# Side-chain substitutions in a minibinder against a mycobacterial DUF4352 protein

The target is a DUF4352 domain-containing protein from Mycobacterium sp., and the sequence used may represent a single domain.

Target sequence: MPIAIRDRFQTESMRGRHGYWICRQPTRHHADRLRHSSHQSSSALGAPASQPPLAGLNQEVRDGRFAFVVTSVDTAKTAHDPSNPSIQQTAQGTYVNVHLTVKKIGNRPQTSFADNKRLWVGDRYFIPDRMAAVWAGASNVRINPGSSITAVVSFDVPDGATGADTVELYDSALSSGVKVIARP

The site combines a hydrophobic surface, formed by the target's Phe113, Met131 and Trp135, with the polar side chains of Arg130, Asn140 and Arg142. Residues near the target's N-terminus, including Phe9, also contribute. The binder has 67 residues, arranged as two strands followed by two helices.

Starting sequence: MKTFKFKFKGFSFEIDDDDDYDAEEIINILKNLEVLLNYFYKNGSDPKKFKFLLKLYYKLFRKLKKQ

The predicted pose of the binder on its target:
């Protein structure tokens, strides 16, 4: 492949779609901002006095037409192809690896995207590393109704920022999402 | 109806022509294809797989432009 095509791919993908993709982040900010506004206007009006605790590891949660179970969270300097450990990606900091199952509820297939997951560490949020998700087979996976997959989603987190706090899991860009406490 | 299936090491990729992907989904798929294409360009030695993924990339890119 010519080098010019490679440079064009990298430049076009970052410039043309980056701004659009950031504006779609309002799905997370929309949930947080609407939850904040809805918390003050609708949640405060109709919210029960006791909300259930947030789900933790090994508890099933749902958003839209997906059910999720976060089974474990670990850290590693590399992410690799599970079938060939010699093929690997090295984090700039440290990978926080979120292991989960994704089950398709409902009657139609749907694609699960690694990019519809977020990690909070303190007051910082992180998006998944795409190459790590490609090697883990989690980048985009079509799931038939009633079927589930096991996935690993990896977040490149600065060294020393080691405590994963919450994972946010979304059915789609416009969904409300669901939070899972990632600490044991 | 046409289904594109691709498997490479741990990566599994399937797209159905009849799926009604919205623009954000297509952009997400294109970004995933970009990292895979860059890997093949840099480290791969399978020109048939590379050409297949490149054709798929431009097909999806044209679909996005029609939206």
């Amino acid at each position: 492949m010519p080098i010019a095509i490679r440079d064009r791919f990298q430049t076009e993908s970052m410039r043309g779609r980056h701004g659009y993709w950031i504006c779609r982040q309002p799905t997370r900010h929309h949930a947080d901002r609407l939850r904040h506004s809805s918390h003050q206007s609708s949640s405060a009006l109709g919210a029960p006095a006791s909300q259930p605790p947030l789900a933790g590891l090994n508890q099933e949660v749902r958003d839209g037409r997906f059910a999720f179970v976060v089974t474990s969270v670990d850290t590693a300097k590399t992410a690799h192809d599970p079938s060939n450990p010699s093929i690997q990606q090295t984090a700039q900091g440290t990978y926080v690896n979120v292991h989960l199952t994704v089950k398709k509820i409902g009657n139609r297939p749907q694609t699960s995207f690694a990019d519809n997951k977020r990690l909070w560490v303190g007051d910082r949020y992180f998006i998944p590393d795409r190459m790590a998700a490609v090697w883990a087979g989690a980048s985009n996976v079509r799931i038939n109704p009633g079927s589930s997959i096991t996935a690993v989603v990896s977040f490149d987190v600065p060294d020393g920022a080691t405590g994963a706090d919450t994972v946010e899991l979304y059915d789609s860009a416009l969904s409300s999402g669901v939070k899972v406490i990632a600490r044991p | 109806m046409k289904t594109f299936k691709f498997k490479f090491k741990g990566f599994s990729f399937e797209i159905d022509d009849d799926d009604d992907y919205d623009a954000e989904e297509i952009i997400n798929i294109l970004k995933n294809l970009e990292v895979l294409l860059n890997y093949f360009y840099k480290n791969g030695s399978d020109p048939k797989k590379f050409k297949f993924l490149l054709k798929l990339y431009y097909k999806l890119f044209r679909k996005l432009k029609k939206q």

All structures and outcomes here are model predictions, not experimental results. Each candidate makes two substitutions in the working design, the best design so far, and is compared with it.

## 1. Positions 27 and 38

The first candidate has tyrosine in place of Ile27, which rests against the target's Tyr20, and glutamate in place of Asn38, which has no persistent contact. One would expect it to bind far more weakly than the starting design. No reliable pose emerges, so crowding by the larger ring is only a possible explanation.

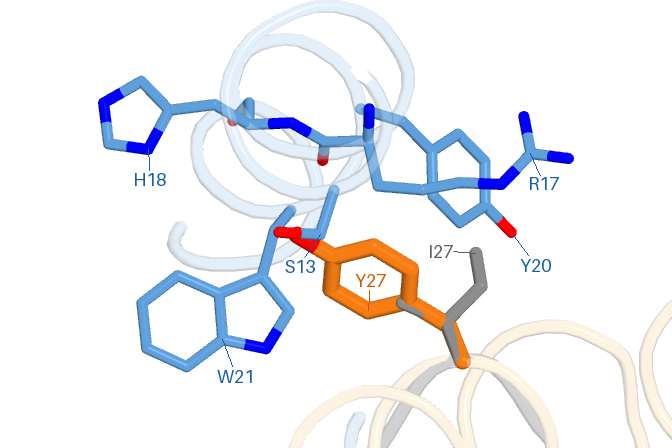
Tyrosine in place of Ile27, overlaid on the earlier pose near target His18, Tyr20 and Trp21, with the old side chain gray, the new orange and target residues blue. Throughout, dashed lines are the polar contacts of just the one model drawn; the text counts only contacts that most of the models share.

## 2. Positions 24 and 41

Here aspartate stands in place of Glu24, and tryptophan in place of Tyr41. Glu24 touches the target's Ala173, while Tyr41 lies against Met1 and Pro2 and hydrogen-bonds to the Met1 backbone. The affinity prediction is a decline from the working design.

Asp24 still meets Ala173, but in a shifted pose Trp41 only grazes the target's Arg6, Phe9 and Gln10. The bulky indole may fit poorly here.

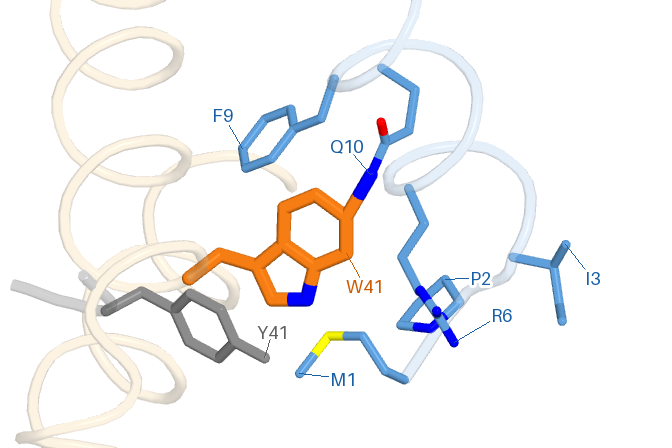
Tryptophan in place of Tyr41, with target Met1, Pro2, Arg6, Phe9 and Gln10.

## 3. Positions 25 and 39

This candidate carries tyrosine in place of Glu25, which contacts the target's Phe113, and tryptophan in place of Tyr39, which contacts Met131 and Trp135. It is predicted to underperform the working design.

Both rings keep those partners, and Tyr25 adds Thr111. However, the binder shifts, separating its Ile29 from Phe113 and breaking its Asn32 hydrogen bond to Asn140. New polar contacts, including a salt bridge from binder Lys31 to Asp115, apparently fail to compensate.

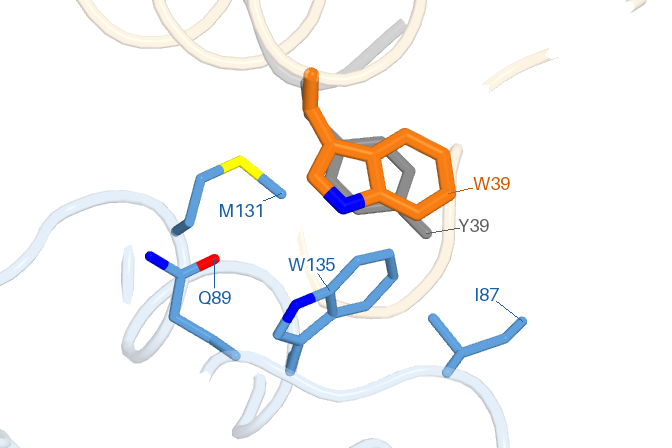
Tryptophan in place of Tyr39 near target Met131 and Trp135, with the old binder overlaid on the new pose.

## 4. Positions 25 and 50

The substitutions are arginine in place of Glu25, beside the target's Phe113, and threonine in place of Phe50, which lies against the target's Met1. Under this pair, predicted affinity falls steeply. The binder cannot be placed with confidence. Reversing a charge near an arginine-bearing surface could be costly, as could removing an aromatic ring.

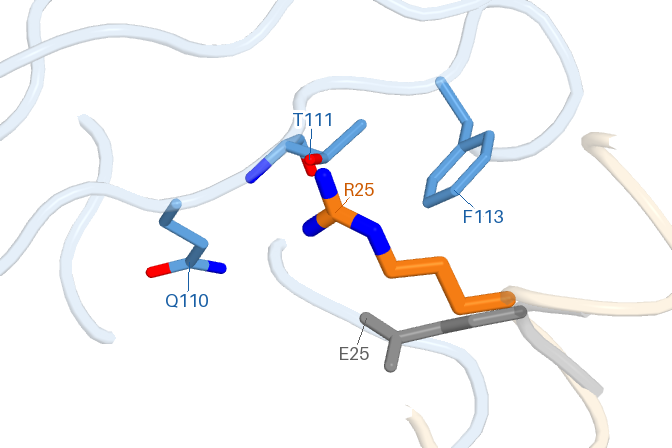
Arginine in place of Glu25, overlaid on the earlier pose near target Gln110, Thr111 and Phe113.

## 5. Positions 9 and 41

This candidate has glutamate in place of Lys9, a loop residue against the target's Trp135, and isoleucine in place of Tyr41, the partner of target Met1 and Pro2. One would expect it to bind more tightly, and it becomes the working design.

Glu9 makes a backbone hydrogen bond to the target's Asn84, while Ile41 has no lasting contact. As the pose adjusts, binder Phe8 moves from Trp135 to Ile87, and binder Phe11 takes up Trp135. This repacking may explain the gain, and it suggests that the Tyr41 hydrogen bond is dispensable.

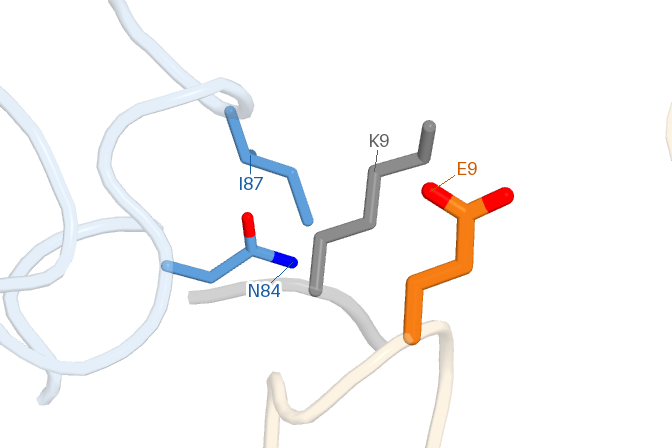
Glutamate in place of Lys9 near target Asn84 and Ile87, with the old binder overlaid on the new pose.

## 6. Positions 14 and 42

Leucine is introduced in place of Glu14, whose backbone hydrogen-bonds to the target's Asn140, and tryptophan in place of Lys42, which has no regular partner. The computed result is a large decline in affinity, with no dependable pose. The contacts do not explain it, since leucine could make the same backbone bond.

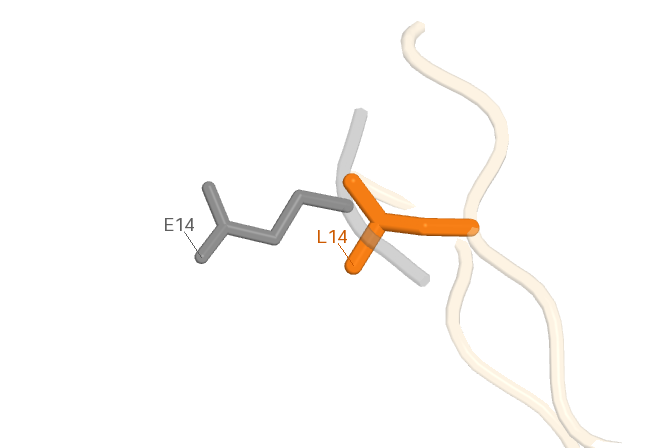
Leucine in place of Glu14, with no target residue close enough to be drawn.

## 7. Positions 10 and 24

The next pair is lysine in place of Gly10, which brushes the target's Asp81, Ser83 and Asn84, and aspartate in place of Glu24, against Ala173. This binder is predicted to outbind the working design, and both substitutions are carried forward.

Lys10 lightly touches Asp81 and Ser83, Asp24 retains Ala173, and a shift removes the backbone bond from binder Glu9 to Asn84. Attraction between lysine and Asp81 may help, although no salt bridge appears. Asp24 also occurs in the weaker second candidate, so its effect cannot be judged alone.

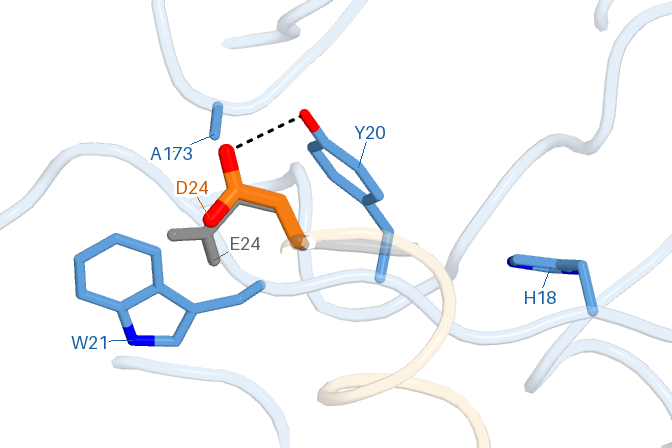
Aspartate in place of Glu24, with target His18, Tyr20, Trp21 and Ala173.

## 8. Positions 11 and 25

Here tyrosine stands in place of Phe11, which lies on the target's Val134 and Trp135, and serine in place of Glu25, against Phe113. Under these substitutions, modelled affinity drops sharply.

The binder adopts a different pose, in which Ser25 still touches Phe113 and Tyr11 keeps Trp135 but loses Val134. All the replacements tried for Glu25 remove its charge and accompany weaker predictions, which hints that the acid matters.

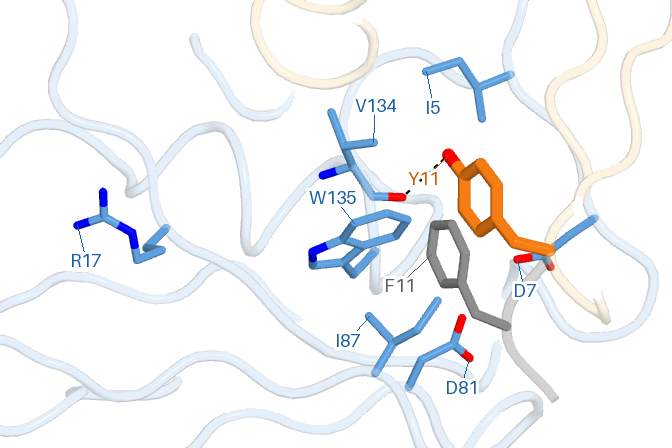
Tyrosine in place of Phe11, with target Asp81, Ile87, Val134 and Trp135.

## 9. Positions 12 and 31

This candidate has histidine in place of Ser12, which lacks a stable contact, and arginine in place of Lys31, which lies against the target's Arg130 despite their like charges. One would expect much weaker binding.

Arg31 preserves the like-charge pairing, and His12 only skims the target's Asp81 and Gly137. The pose moves, and although binder Phe11 gains Ile87, it loses Val134, while Phe8 leaves Ile87 and Glu9 loses a hydrogen bond to Asn84. Disturbance of the paired strands is a plausible cause.

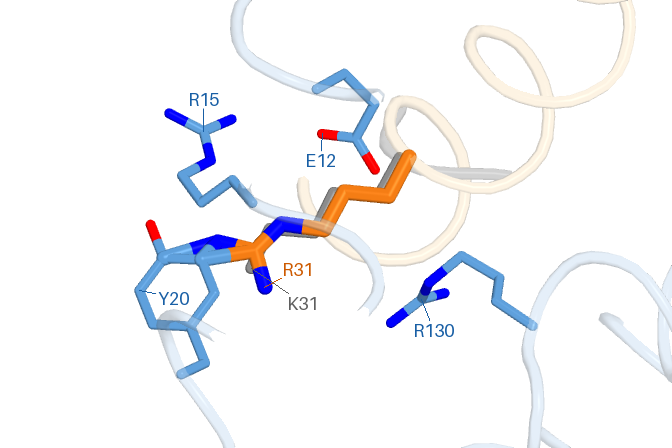
Arginine in place of Lys31 near target Tyr20 and Arg130, with the old binder overlaid on the new pose.

## 10. Positions 8 and 28

Tyrosine is tried in place of Phe8, which touches the target's Ile87, and aspartate in place of Asn28, which rests on Phe113 and hydrogen-bonds to both the backbone and side chain of Arg130. The prediction is a severe decline in affinity, without a credible pose.

Aspartate might seem a natural partner for arginine, but it lacks the amide that lets asparagine donate a hydrogen bond. That loss, or the hydroxyl added beside Ile87, could be responsible.

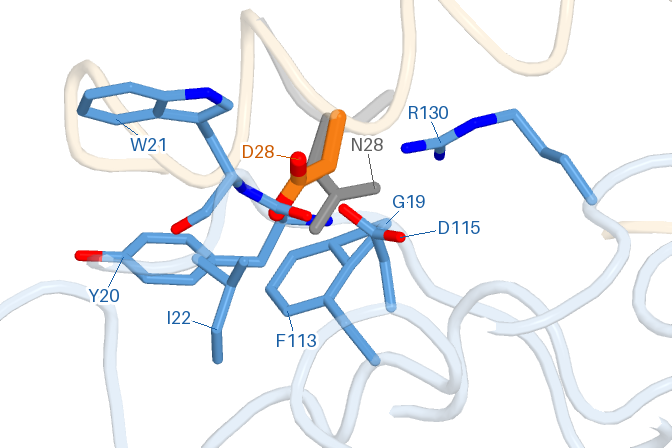
Aspartate in place of Asn28, overlaid on the earlier pose near target Phe113, Asp115 and Arg130.

## 11. Positions 16 and 27

The substitutions are asparagine in place of Asp16, which forms a salt bridge with the target's Arg142, and aspartate in place of Ile27, which by now has no steady partner. The resulting binder is predicted to outbind the working design and replaces it.

Asn16 gives up Arg142, but Asp27 forms a salt bridge and a backbone hydrogen bond with the target's Arg6. In the shifted pose, binder Leu30 also meets Arg6, Glu34 meets Ile5, and Phe11 meets Asn140. Engaging the target's N-terminal helix probably outweighs the lost bridge.

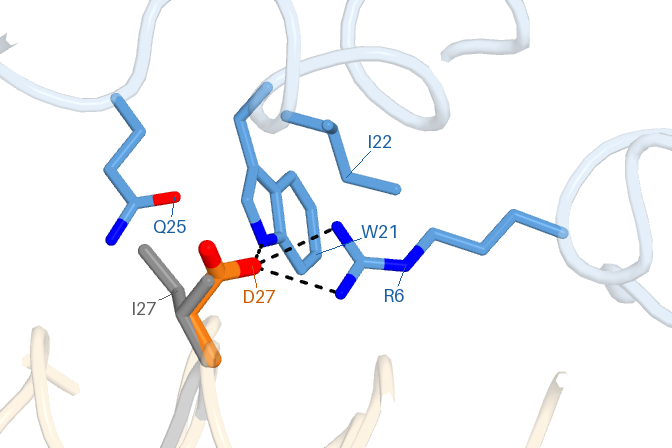
Aspartate in place of Ile27 near target Arg6, Trp21 and Gln25, with the old binder overlaid on the new pose.

## 12. Positions 34 and 36

This candidate carries alanine in place of Glu34, which contacts the target's Ile5 and forms a salt bridge with Arg6, and arginine in place of Leu36, which covers Val134 and Trp135. Under this pair, computed affinity goes down greatly, and the pose is uncertain. Deleting a salt bridge and placing a charge on a hydrophobic patch are both plausible causes.

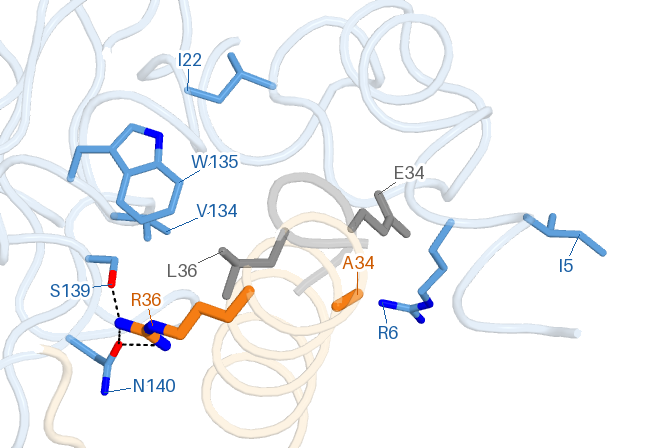
Alanine in place of Glu34 and arginine in place of Leu36, with target Ile5, Arg6, Val134 and Trp135.

## 13. Positions 11 and 31

Tryptophan stands in place of Phe11, now against the target's Val134 and Asn140, and arginine in place of Lys31, beside Arg130. One would expect this candidate to bind far more weakly. No trustworthy pose is obtained. Both side chains grow, so crowding is possible at either position.

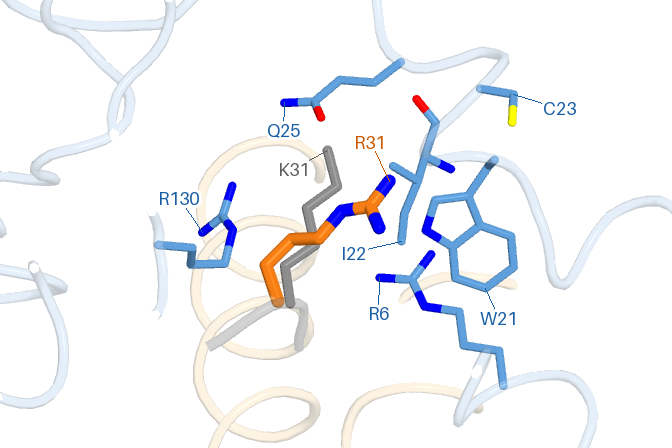
Arginine in place of Lys31, overlaid on the earlier pose near target Arg6, Gln25 and Arg130.

## 14. Positions 31 and 58

Here leucine is in place of Lys31, next to the target's Arg130, and phenylalanine in place of Tyr58, which lies on the target's Phe9 and hydrogen-bonds to its backbone. The affinity prediction is a large decline, and the binder's placement is unresolved. Any relief of charge repulsion is apparently insufficient, and losing the tyrosine hydroxyl may loosen the hold on Phe9.

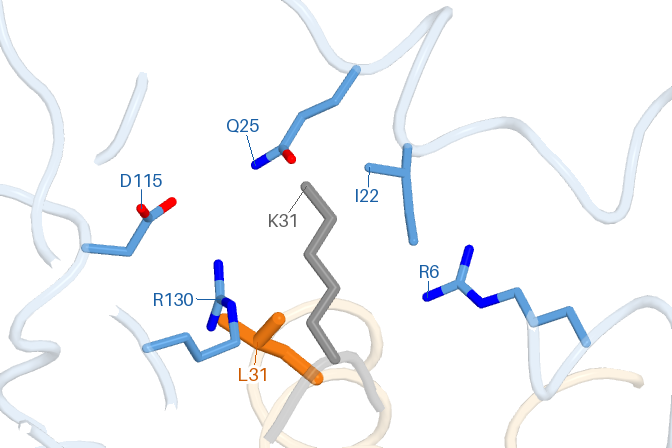
Leucine in place of Lys31, overlaid on the earlier pose near target Arg6, Asp115 and Arg130.

## 15. Positions 27 and 39

This candidate has asparagine in place of Asp27, the salt-bridge partner of the target's Arg6, and aspartate in place of Tyr39, which rests on Trp135. It is predicted to underperform the working design by a wide margin, with no convincing pose. Asparagine keeps the shape of Asp27 but not its charge, while aspartate offers little surface for Trp135, so either could contribute.

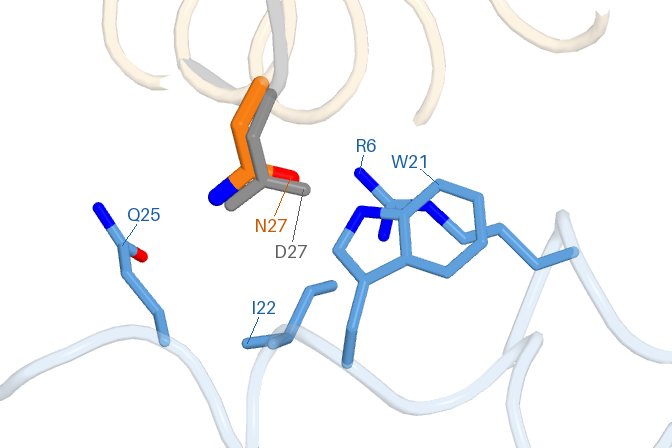
Asparagine in place of Asp27, overlaid on the earlier pose near target Arg6, Trp21 and Gln25.

## 16. Positions 36 and 41

Serine is introduced in place of Leu36, on the target's Val134 and Trp135, and leucine in place of Ile41, which now touches the target's Phe9. Under these substitutions, predicted affinity falls far.

Ser36 scarcely reaches Met131 and Val134, and Leu41 meets Arg8 instead of Phe9. As the binder shifts, its Tyr39 gains Met131, but Phe8 loses a contact with Trp135 and Glu9 loses Asn84 and Ile87. Uncovering the hydrophobic patch is a likely cost.

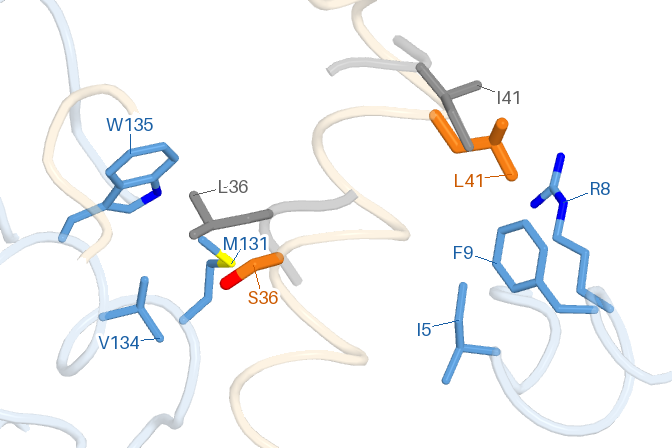
Serine in place of Leu36 and leucine in place of Ile41, with target Arg8, Phe9, Met131, Val134 and Trp135.

## 17. Positions 11 and 31

The pair is leucine in place of Phe11, against the target's Val134 and Asn140, and tryptophan in place of Lys31, against Arg130. One would expect far weaker binding, and no pose is well supported. Position 11 may need the particular shape of phenylalanine, and the polar surroundings of position 31 may suit a flexible lysine, but the effects cannot be separated.

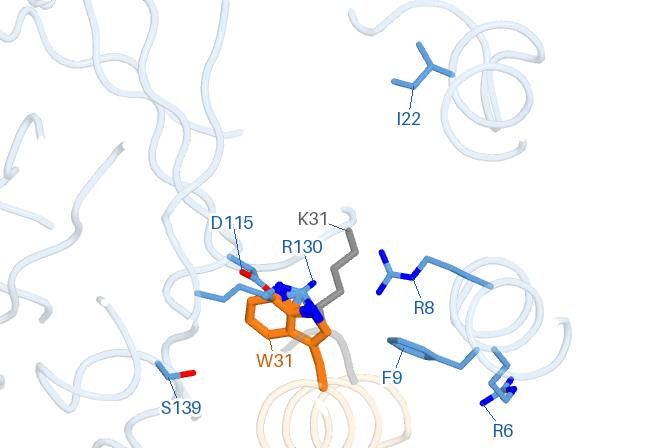
Tryptophan in place of Lys31, with target Arg6, Asp115, Arg130 and Ser139.

## What the target wants from a binder

The best design is candidate 11, which carries Glu9, Lys10, Asn16, Asp24, Asp27 and Ile41. It is predicted to bind far better than the starting design, with a confidently modelled interface.

Final sequence: MKTFKFKFEKFSFEINDDDDYDADEIDNILKNLEVLLNYFIKNGSDPKKFKFLLKLYYKLFRKLKKQ

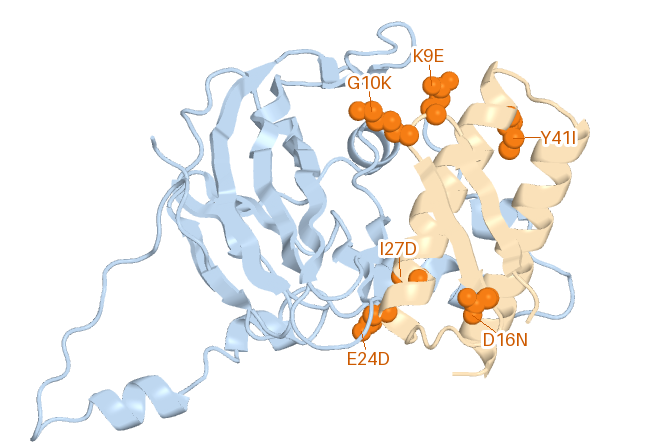
The final complex, with the target pale blue, the binder pale orange and side chains that differ from the start as orange spheres.

Because substitutions come in pairs, preferences at single positions remain inferences. The predictions favor hydrophobic cover for the target's Val134 and Trp135, supplied by binder Phe8, Phe11, Val35, Leu36 and Tyr39. They also favor acids facing the target's arginines, with binder Asp27 and Glu34 at Arg6 and Asp19 at Arg142. At Arg130, the favored partners are the neutral amides of binder Asn28 and Asn32, while Glu25 and Ile29 rest on neighboring Phe113. The target's Phe9 is held by binder Ile41, Leu54 and Tyr58, the last adding a hydrogen bond.

The predictions discourage small polar or charged residues at binder positions 36 and 39, removal of the acids at 25, 27 and 34, and replacement of Phe11. Added aromatic bulk brings no predicted gain in any pairing tried. Even Lys31, despite its like charge beside Arg130, is best retained on this evidence, since every candidate that replaces it is predicted to bind far more weakly.